# Mutating an antibody Fv against a ferredoxin-type domain

The surface this antibody covers is made of short helices and loops, with a patch of valine, leucine and proline bordered by charged side chains. It belongs to a 4Fe-4S ferredoxin-type domain-containing protein from Chloroflexota.

Target sequence: MPDHPTPIKIPQVDEERCQVCRKCVARKVCRVKAIVAIDPGEPPFVDASLCYGCLVCVPACPYEAIVV

Starting heavy and light chains: VH: DVKLVESGGGLVKLGGSLKLSCAASGFTFSDYWMSWVRQTPEKRLELVAVISQGGLNKYYPDTVKGRFTISRDNAQNTLYLQMSSLKSEDTALYYCARLVIDYGFAMDYWGQGTTLTVSS VL: DVVMTQTPLSLPVSLGDQASISCRSSQSYDDDYLGDYLHWYLQKPGQSPKLLIYKASNRASGVPDRFSGSGSGTDFTLKISRVEAEDLGVYFCSQSLFLLPTFGGGTKLEIK

Co-folded model of the target and the binder:
């Protein structure tokens, strides 16, 4: 198996900044689908059990709502 | 034409402070993450700061965290780097660069740089 | 931090030769993930760096097709099929995962 990077930092969603976009770009770029939207109309959250901290979602949000 | 022009470099004593500027033109500045990258006398490239489109998120490597502050003024199309507690290791040519999310966060345009020299 | 190792450090060539530069990452995420965040820059003498290849294999605007990038996992290669005088300079690989890009140490392409 290839080396697995140790998760360094898990990002969080800033709910004040999040615009609850219908097509969330940050969710689309996450290959492990760690950014989870359960209730329509509410901000998503990061499932720490799935995330390995690559942080590519941070620049993806145009509203700057994904933070570390 | 995308253009980035750094200024404000100079000679500073150990422990001193200096603020760099980068004037941007030819693109919608507020749509892009921006960065400062330095090139050491040994020609190695090191990222020193990144800032999000609206300036709400700023990130730094441990080597400069707490000493350097990146900021932007989107009304003036200007990027800044406030440096303090300067060390000899900070001697470098400082570039500003535009980050492009669709290119995998590559830096597609760089300025010509401004030189900081930290003397003992 | 992700360390990017380039080889060789210096690459003397004759004009018209093929050149090949290697870049290896200290970390692997999965087989192809790093490729989406692996880039090449060229710094010609007296100039600032310029983007040459982004996402492992995509040529930036204005970059001739004699430049090609490839690789996967932790190992990436930049090739120049026929070196021209304008290709001389220092080539840097870079990765942009983990929010803060890191750079390889550079490979100087120079004429024999």

The structures and binding effects here may be plausible, but all are computed, not measured. Numbering runs sequentially along each chain. Each round mutates the parent sequence, meaning the best design so far, and is judged against it.

## Round 1: light Y37T/F98W

Light Y37 packs on target V56, while light F98 lies against target G53 and C54 and shares a backbone hydrogen bond with C54. Y37T/F98W is a predicted loss for binding, so the parent stays.

W98 finds target G53, C54 and L55 but lacks the C54 hydrogen bond, and threonine seems too short to reach V56. Either change could be responsible.

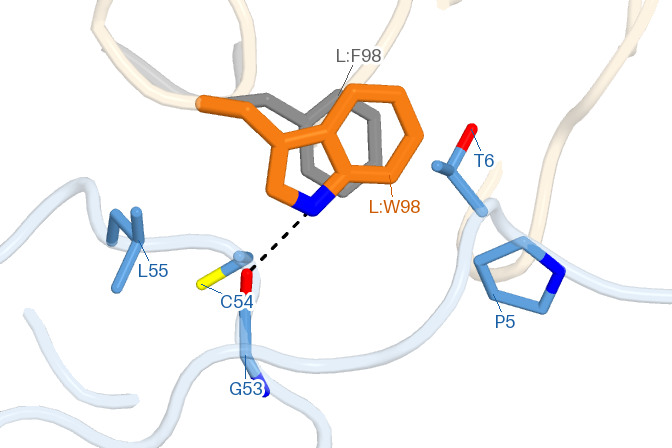
Light F98W near target G53, C54 and L55, with the old side chain gray, the new one orange and target residues blue. The close-ups each come from a single predicted structure, whose polar contacts are dashed; the description keeps to bonds found in a majority of the models.

## Round 2: heavy N57L and light S28R

Heavy N57 hydrogen-bonds to target R17 and the backbone of target E64; light S28 only grazes the target's N-terminal stretch. With these mutations, the antibody is expected to bind more strongly, and it becomes the parent sequence.

L57 packs on target E64 and V67, while light R28 makes no lasting contact. Nonpolar packing may be worth more here than hydrogen bonds that compete with water, though leucine's effect is not isolated.

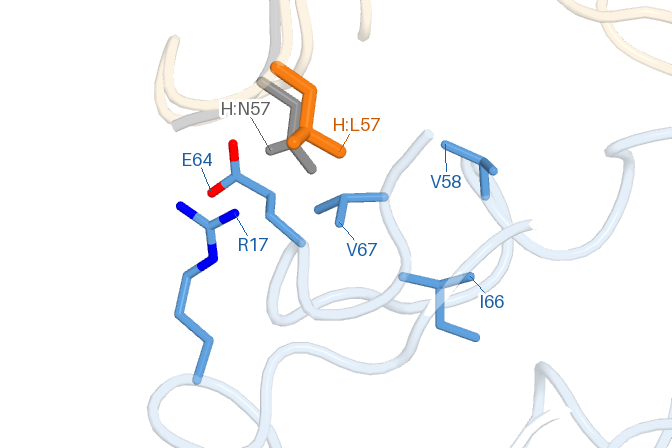
Heavy N57L beside target R17, E64 and V67.

## Round 3: heavy Y59F and light Y29H

Heavy Y59 packs on target V58 and V68 and hydrogen-bonds to the V68 backbone. Light Y29 rests on target C54. If you make both mutations, predicted binding goes down sharply.

F59 keeps the packing but has no hydroxyl for the hydrogen bond, and H29 loses steady contact. Both losses may count, so neither mutation is kept.

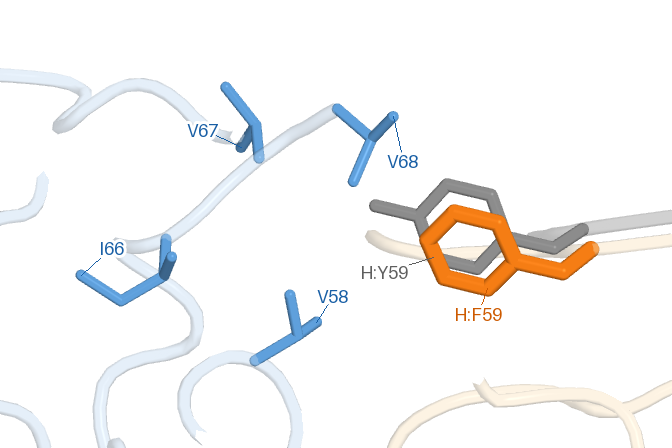
Heavy Y59F beside target V58 and V68.

## Round 4: heavy W33M and light D30E

Heavy W33 covers target V58 and P59, whereas light D30 has no stable partner in this parent. Versus the parent, the variant is predicted to be a much weaker binder.

Its placement on the target is too uncertain to read contacts from. Flexible methionine may be a poor substitute for a broad ring on this nonpolar patch.

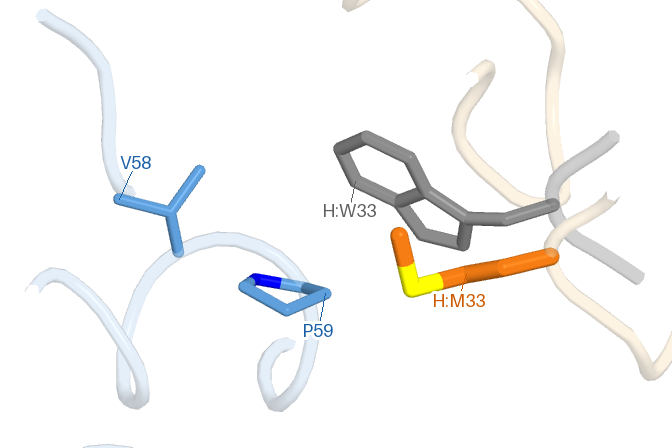
Heavy W33M with target V58 and P59.

## Round 5: heavy L57N and light L99Y

Heavy L57 touches target E64 and V67, and light L99 nestles against target L55, V58 and P59. Following these mutations, modelled binding is greatly reduced.

No reliable complex emerges. The starting design accommodated N57, so suspicion falls more on tyrosine, which may crowd the space that L99 fills.

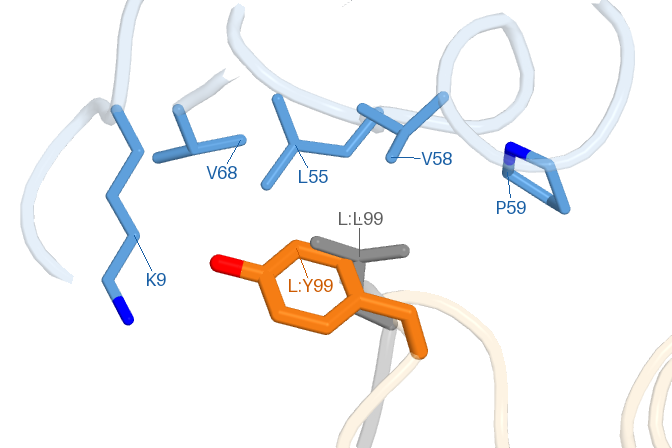
Light L99Y among target L55, V58 and P59.

## Round 6: heavy S52R and light Y37I

Heavy S52 packs against and hydrogen-bonds to target E64; light Y37 sits on target V56. Predicted binding after these mutations is far worse than the parent's.

The binding geometry is left undefined. Arginine might seem a natural partner for glutamate, but it may not fit where serine does, and light I37 could also contribute.

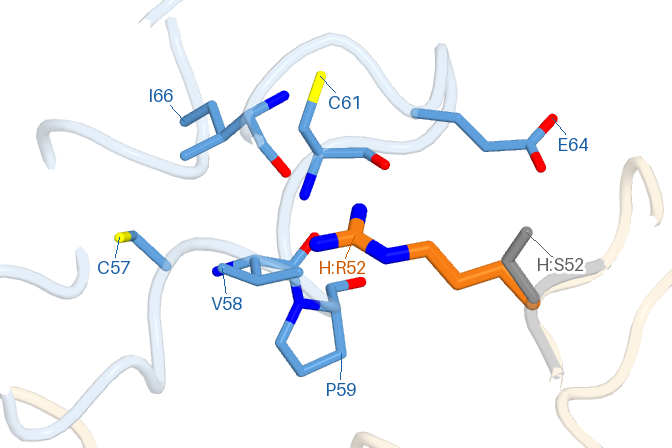
Heavy S52R near target P59, C61 and E64, with the variant laid onto the parent's pose.

## Round 7: heavy G55E/F105T and light Y33D

The heavy G55 backbone hydrogen-bonds to target E64, heavy F105 packs on target P59, and light Y33 lies against target R31 and C54. This combination is a computed loss for binding.

All three replacements merely brush the target. Heavy Y59 also loses its hydrogen bond to target V68, and light L99 its contact with target P59. Removing two rings and putting an acid near E64 plausibly loosens the interface.

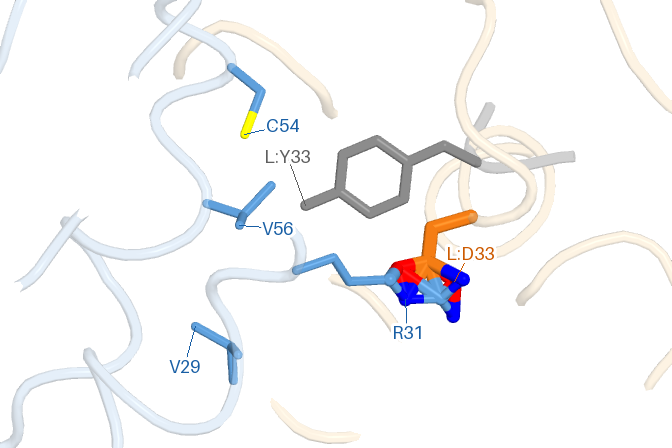
Light Y33D near target R31 and C54.

## Round 8: heavy S52R/L56T

Heavy S52 hydrogen-bonds to target E64. Heavy L56 packs on target R17 and E64, with a backbone hydrogen bond to the latter. With S52R/L56T, the antibody is expected to bind far less strongly.

Again there is no trustworthy pose. Two large drops now share S52R, which suggests it fits poorly, although it never appears alone.

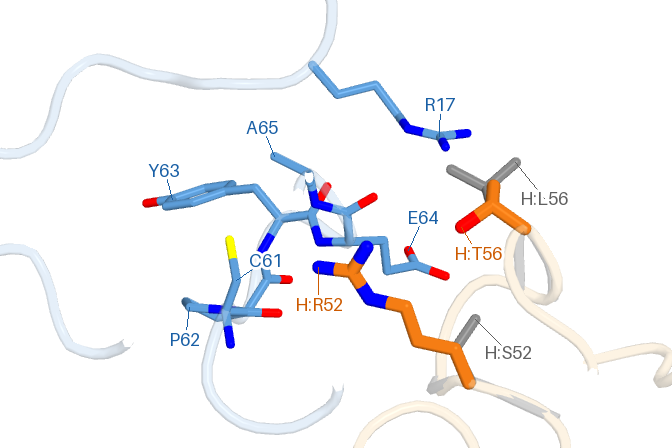
Heavy S52R/L56T near target R17 and E64, with the variant laid onto the parent's pose.

## Round 9: heavy F105D and light Y33S/Y37H

Heavy F105 contacts target P59, light Y33 contacts target R31 and C54, and light Y37 contacts target V56. If you make these three mutations, predicted binding goes down.

S33 hydrogen-bonds to R31 and H37 still packs on V56, but D105 scarcely reaches P59, and light L99 loses that contact too. As in round 7, small polar groups seem not to make up for lost aromatic packing.

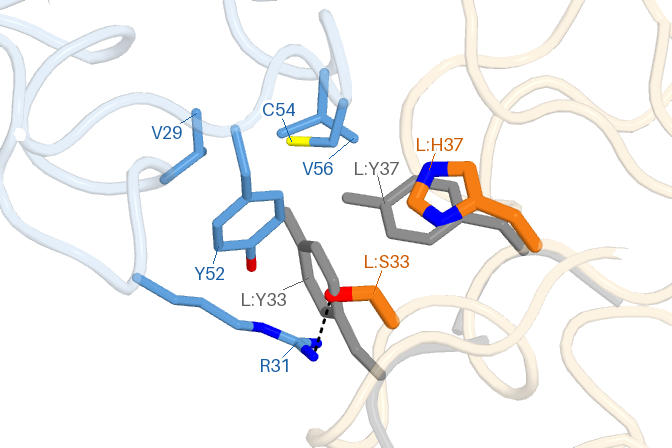
Light Y33S/Y37H near target R31, C54 and V56.

## Round 10: heavy L57Y and light Q27T

Heavy L57 packs on target E64 and V67, and light Q27 hydrogen-bonds to target T6. Versus the parent, this variant is modelled as by far the weaker binder.

It has no dependable pose, so the cause is open: tyrosine may be too bulky, or the shorter threonine may miss T6.

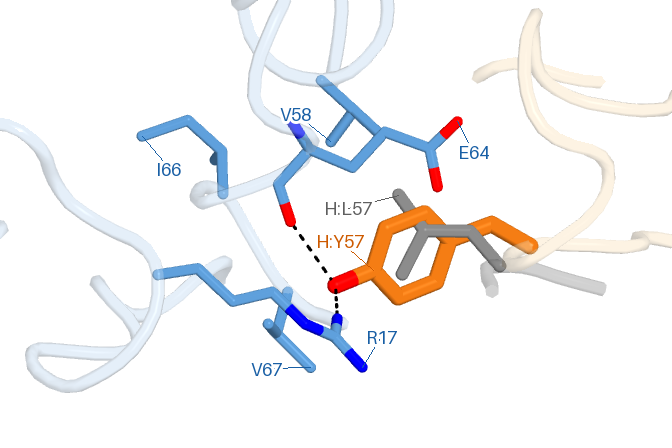
Heavy L57Y beside target E64 and V67.

## Round 11: heavy L56Y and light Y33F

Heavy L56 lies on target R17 and E64, its backbone hydrogen-bonding to E64; light Y33 lies on target R31 and C54. Following these mutations, predicted binding is enhanced, and both pass into the parent sequence.

Both positions keep the same contacts, so these do not explain the gain. The Y56 ring may cover the arginine better, while light position 33 appears not to need its hydroxyl.

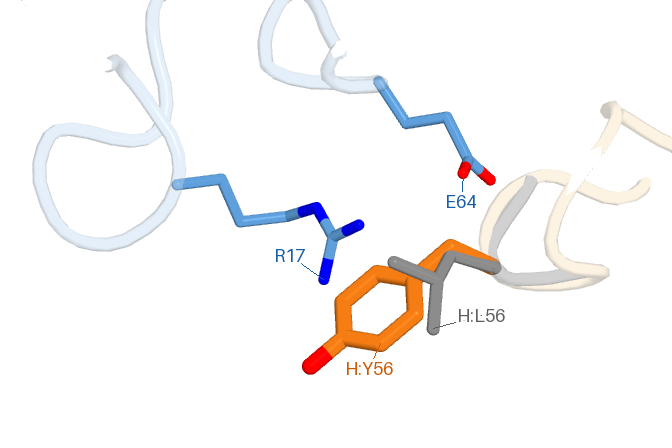
Heavy L56Y against target R17 and E64.

## Round 12: heavy Q53R and light D31E/Y37L

Heavy Q53 skims target E64, light D31 forms a salt bridge with target R31, and light Y37 packs on target V56. Computed binding after these mutations is worse than the parent's.

R53 makes a backbone hydrogen bond to E64, and L37 still packs on V56. Light E31 loses the salt bridge, but light D36 takes it up, and light L97 gains target C54. Heavy Y59 loses its hydrogen bond to target V68, as in rounds 3 and 7, which may outweigh the additions.

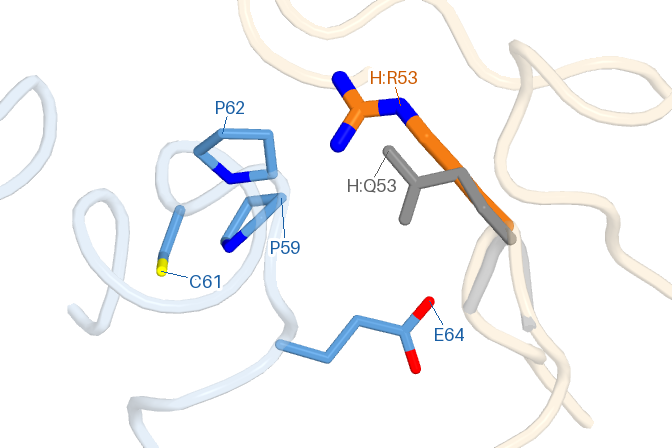
Heavy Q53R near target P62 and E64.

## Round 13: heavy G54T/I101F and light S96G

Heavy G54 makes a backbone hydrogen bond to target E64, heavy I101 packs on target P59, and light S96 has no persistent contact. This set is a predicted gain for binding and gives the new parent sequence.

T54 keeps the backbone bond and adds another hydrogen bond and packing with E64. F101 spreads over target V29, P59 and A60, while G96 still makes no steady contact. The backbone of heavy Q53 gains a bond to E64 as that of heavy Y56 loses one. A fuller grip on the glutamate and wider nonpolar coverage could both help.

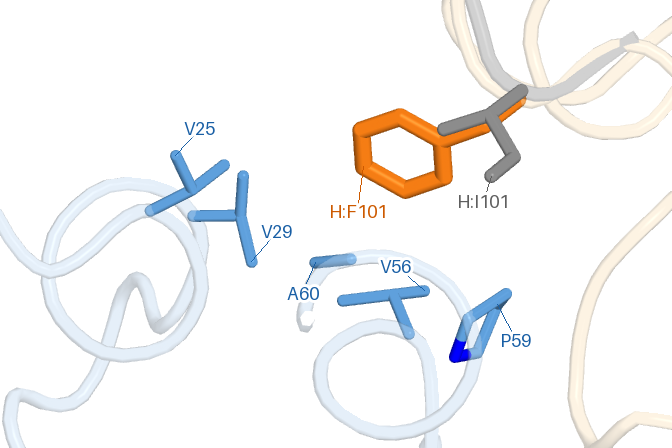
Heavy I101F against target V29, P59 and A60.

## Round 14: heavy Y56M and light F98L/L99D

Heavy Y56 now hydrogen-bonds to target D14 besides packing on R17 and E64. Light F98 holds target G53 and C54, and light L99 covers target L55, V58 and P59. With these mutations, the antibody is expected to bind much less strongly.

M56 retains only R17, L98 makes glancing contacts, and heavy F101 slips off target V29. D99 forms a salt bridge with target K9, apparently poor compensation for so much lost packing.

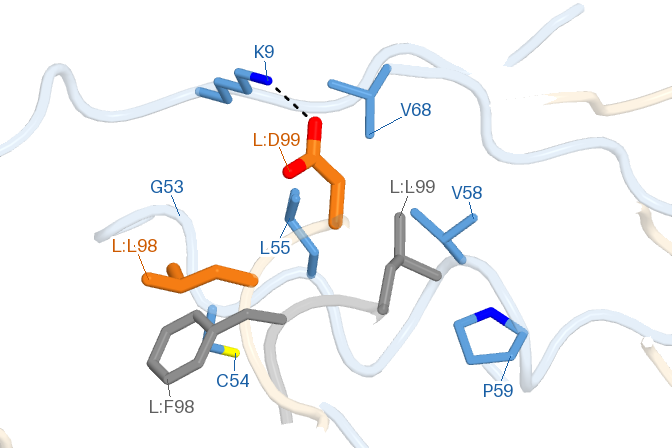
Light F98L/L99D near target K9, C54, L55 and V58.

## Round 15: heavy Y56E and light D36Q

Heavy Y56 engages target D14, R17 and E64, while light D36 is only at the fringe of target R31. If you make both mutations, modelled binding goes down, so the parent stands.

Q36 remains marginal. E56 forms a salt bridge with R17 but gives up the ring's packing and the D14 hydrogen bond, and the target's nearby acids may repel it.

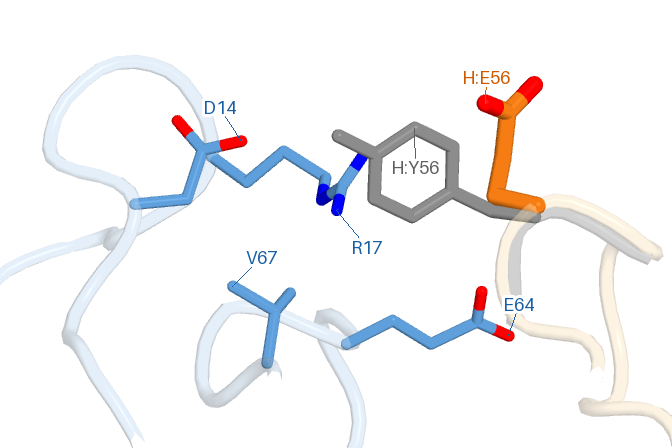
Heavy Y56E near target D14, R17 and E64.

## What this target wants from a binder

The best design comes from round 13 and carries heavy G54T/L56Y/N57L/I101F and light S28R/Y33F/S96G. It is predicted to bind far better than the start, with a confidently modelled interface.

Final sequence: VH: DVKLVESGGGLVKLGGSLKLSCAASGFTFSDYWMSWVRQTPEKRLELVAVISQTGYLKYYPDTVKGRFTISRDNAQNTLYLQMSSLKSEDTALYYCARLVFDYGFAMDYWGQGTTLTVSS VL: DVVMTQTPLSLPVSLGDQASISCRSSQRYDDDFLGDYLHWYLQKPGQSPKLLIYKASNRASGVPDRFSGSGSGTDFTLKISRVEAEDLGVYFCSQGLFLLPTFGGGTKLEIK

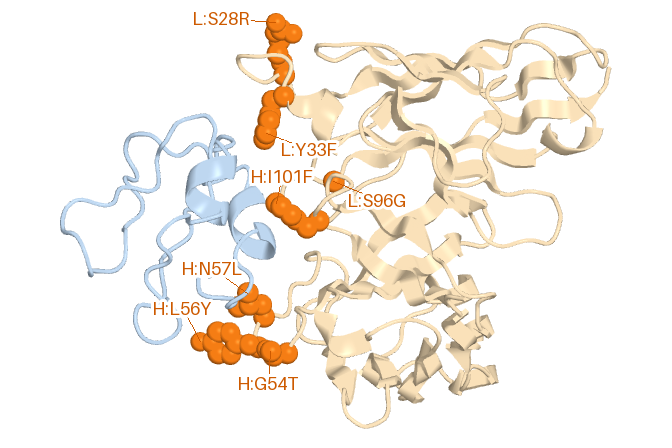
The final complex, with the target pale blue, the antibody pale orange and side chains that differ from the start as orange spheres.

Because mutations always came in groups, the preferences at single positions are inferences. The predictions favor broad hydrophobic cover for the target's central patch: aromatic heavy W33, F101 and F105 around target P59, light L99 on target L55 and V58, and light Y37 on target V56. Light F33 and F98 supply rings beside target C54.

Around target E64, they favor small hydroxyl-bearing residues at heavy 52 and 54, tyrosine at heavy 56 and leucine at heavy 57. Heavy Y59 is best left with the hydroxyl that reaches the target V68 backbone.

The predictions argue against arginine at heavy 52, tyrosine at heavy 57 or light 99, and replacing interface rings with small polar side chains. They also discourage trading packing for a salt bridge, even when an opposite charge lies within reach.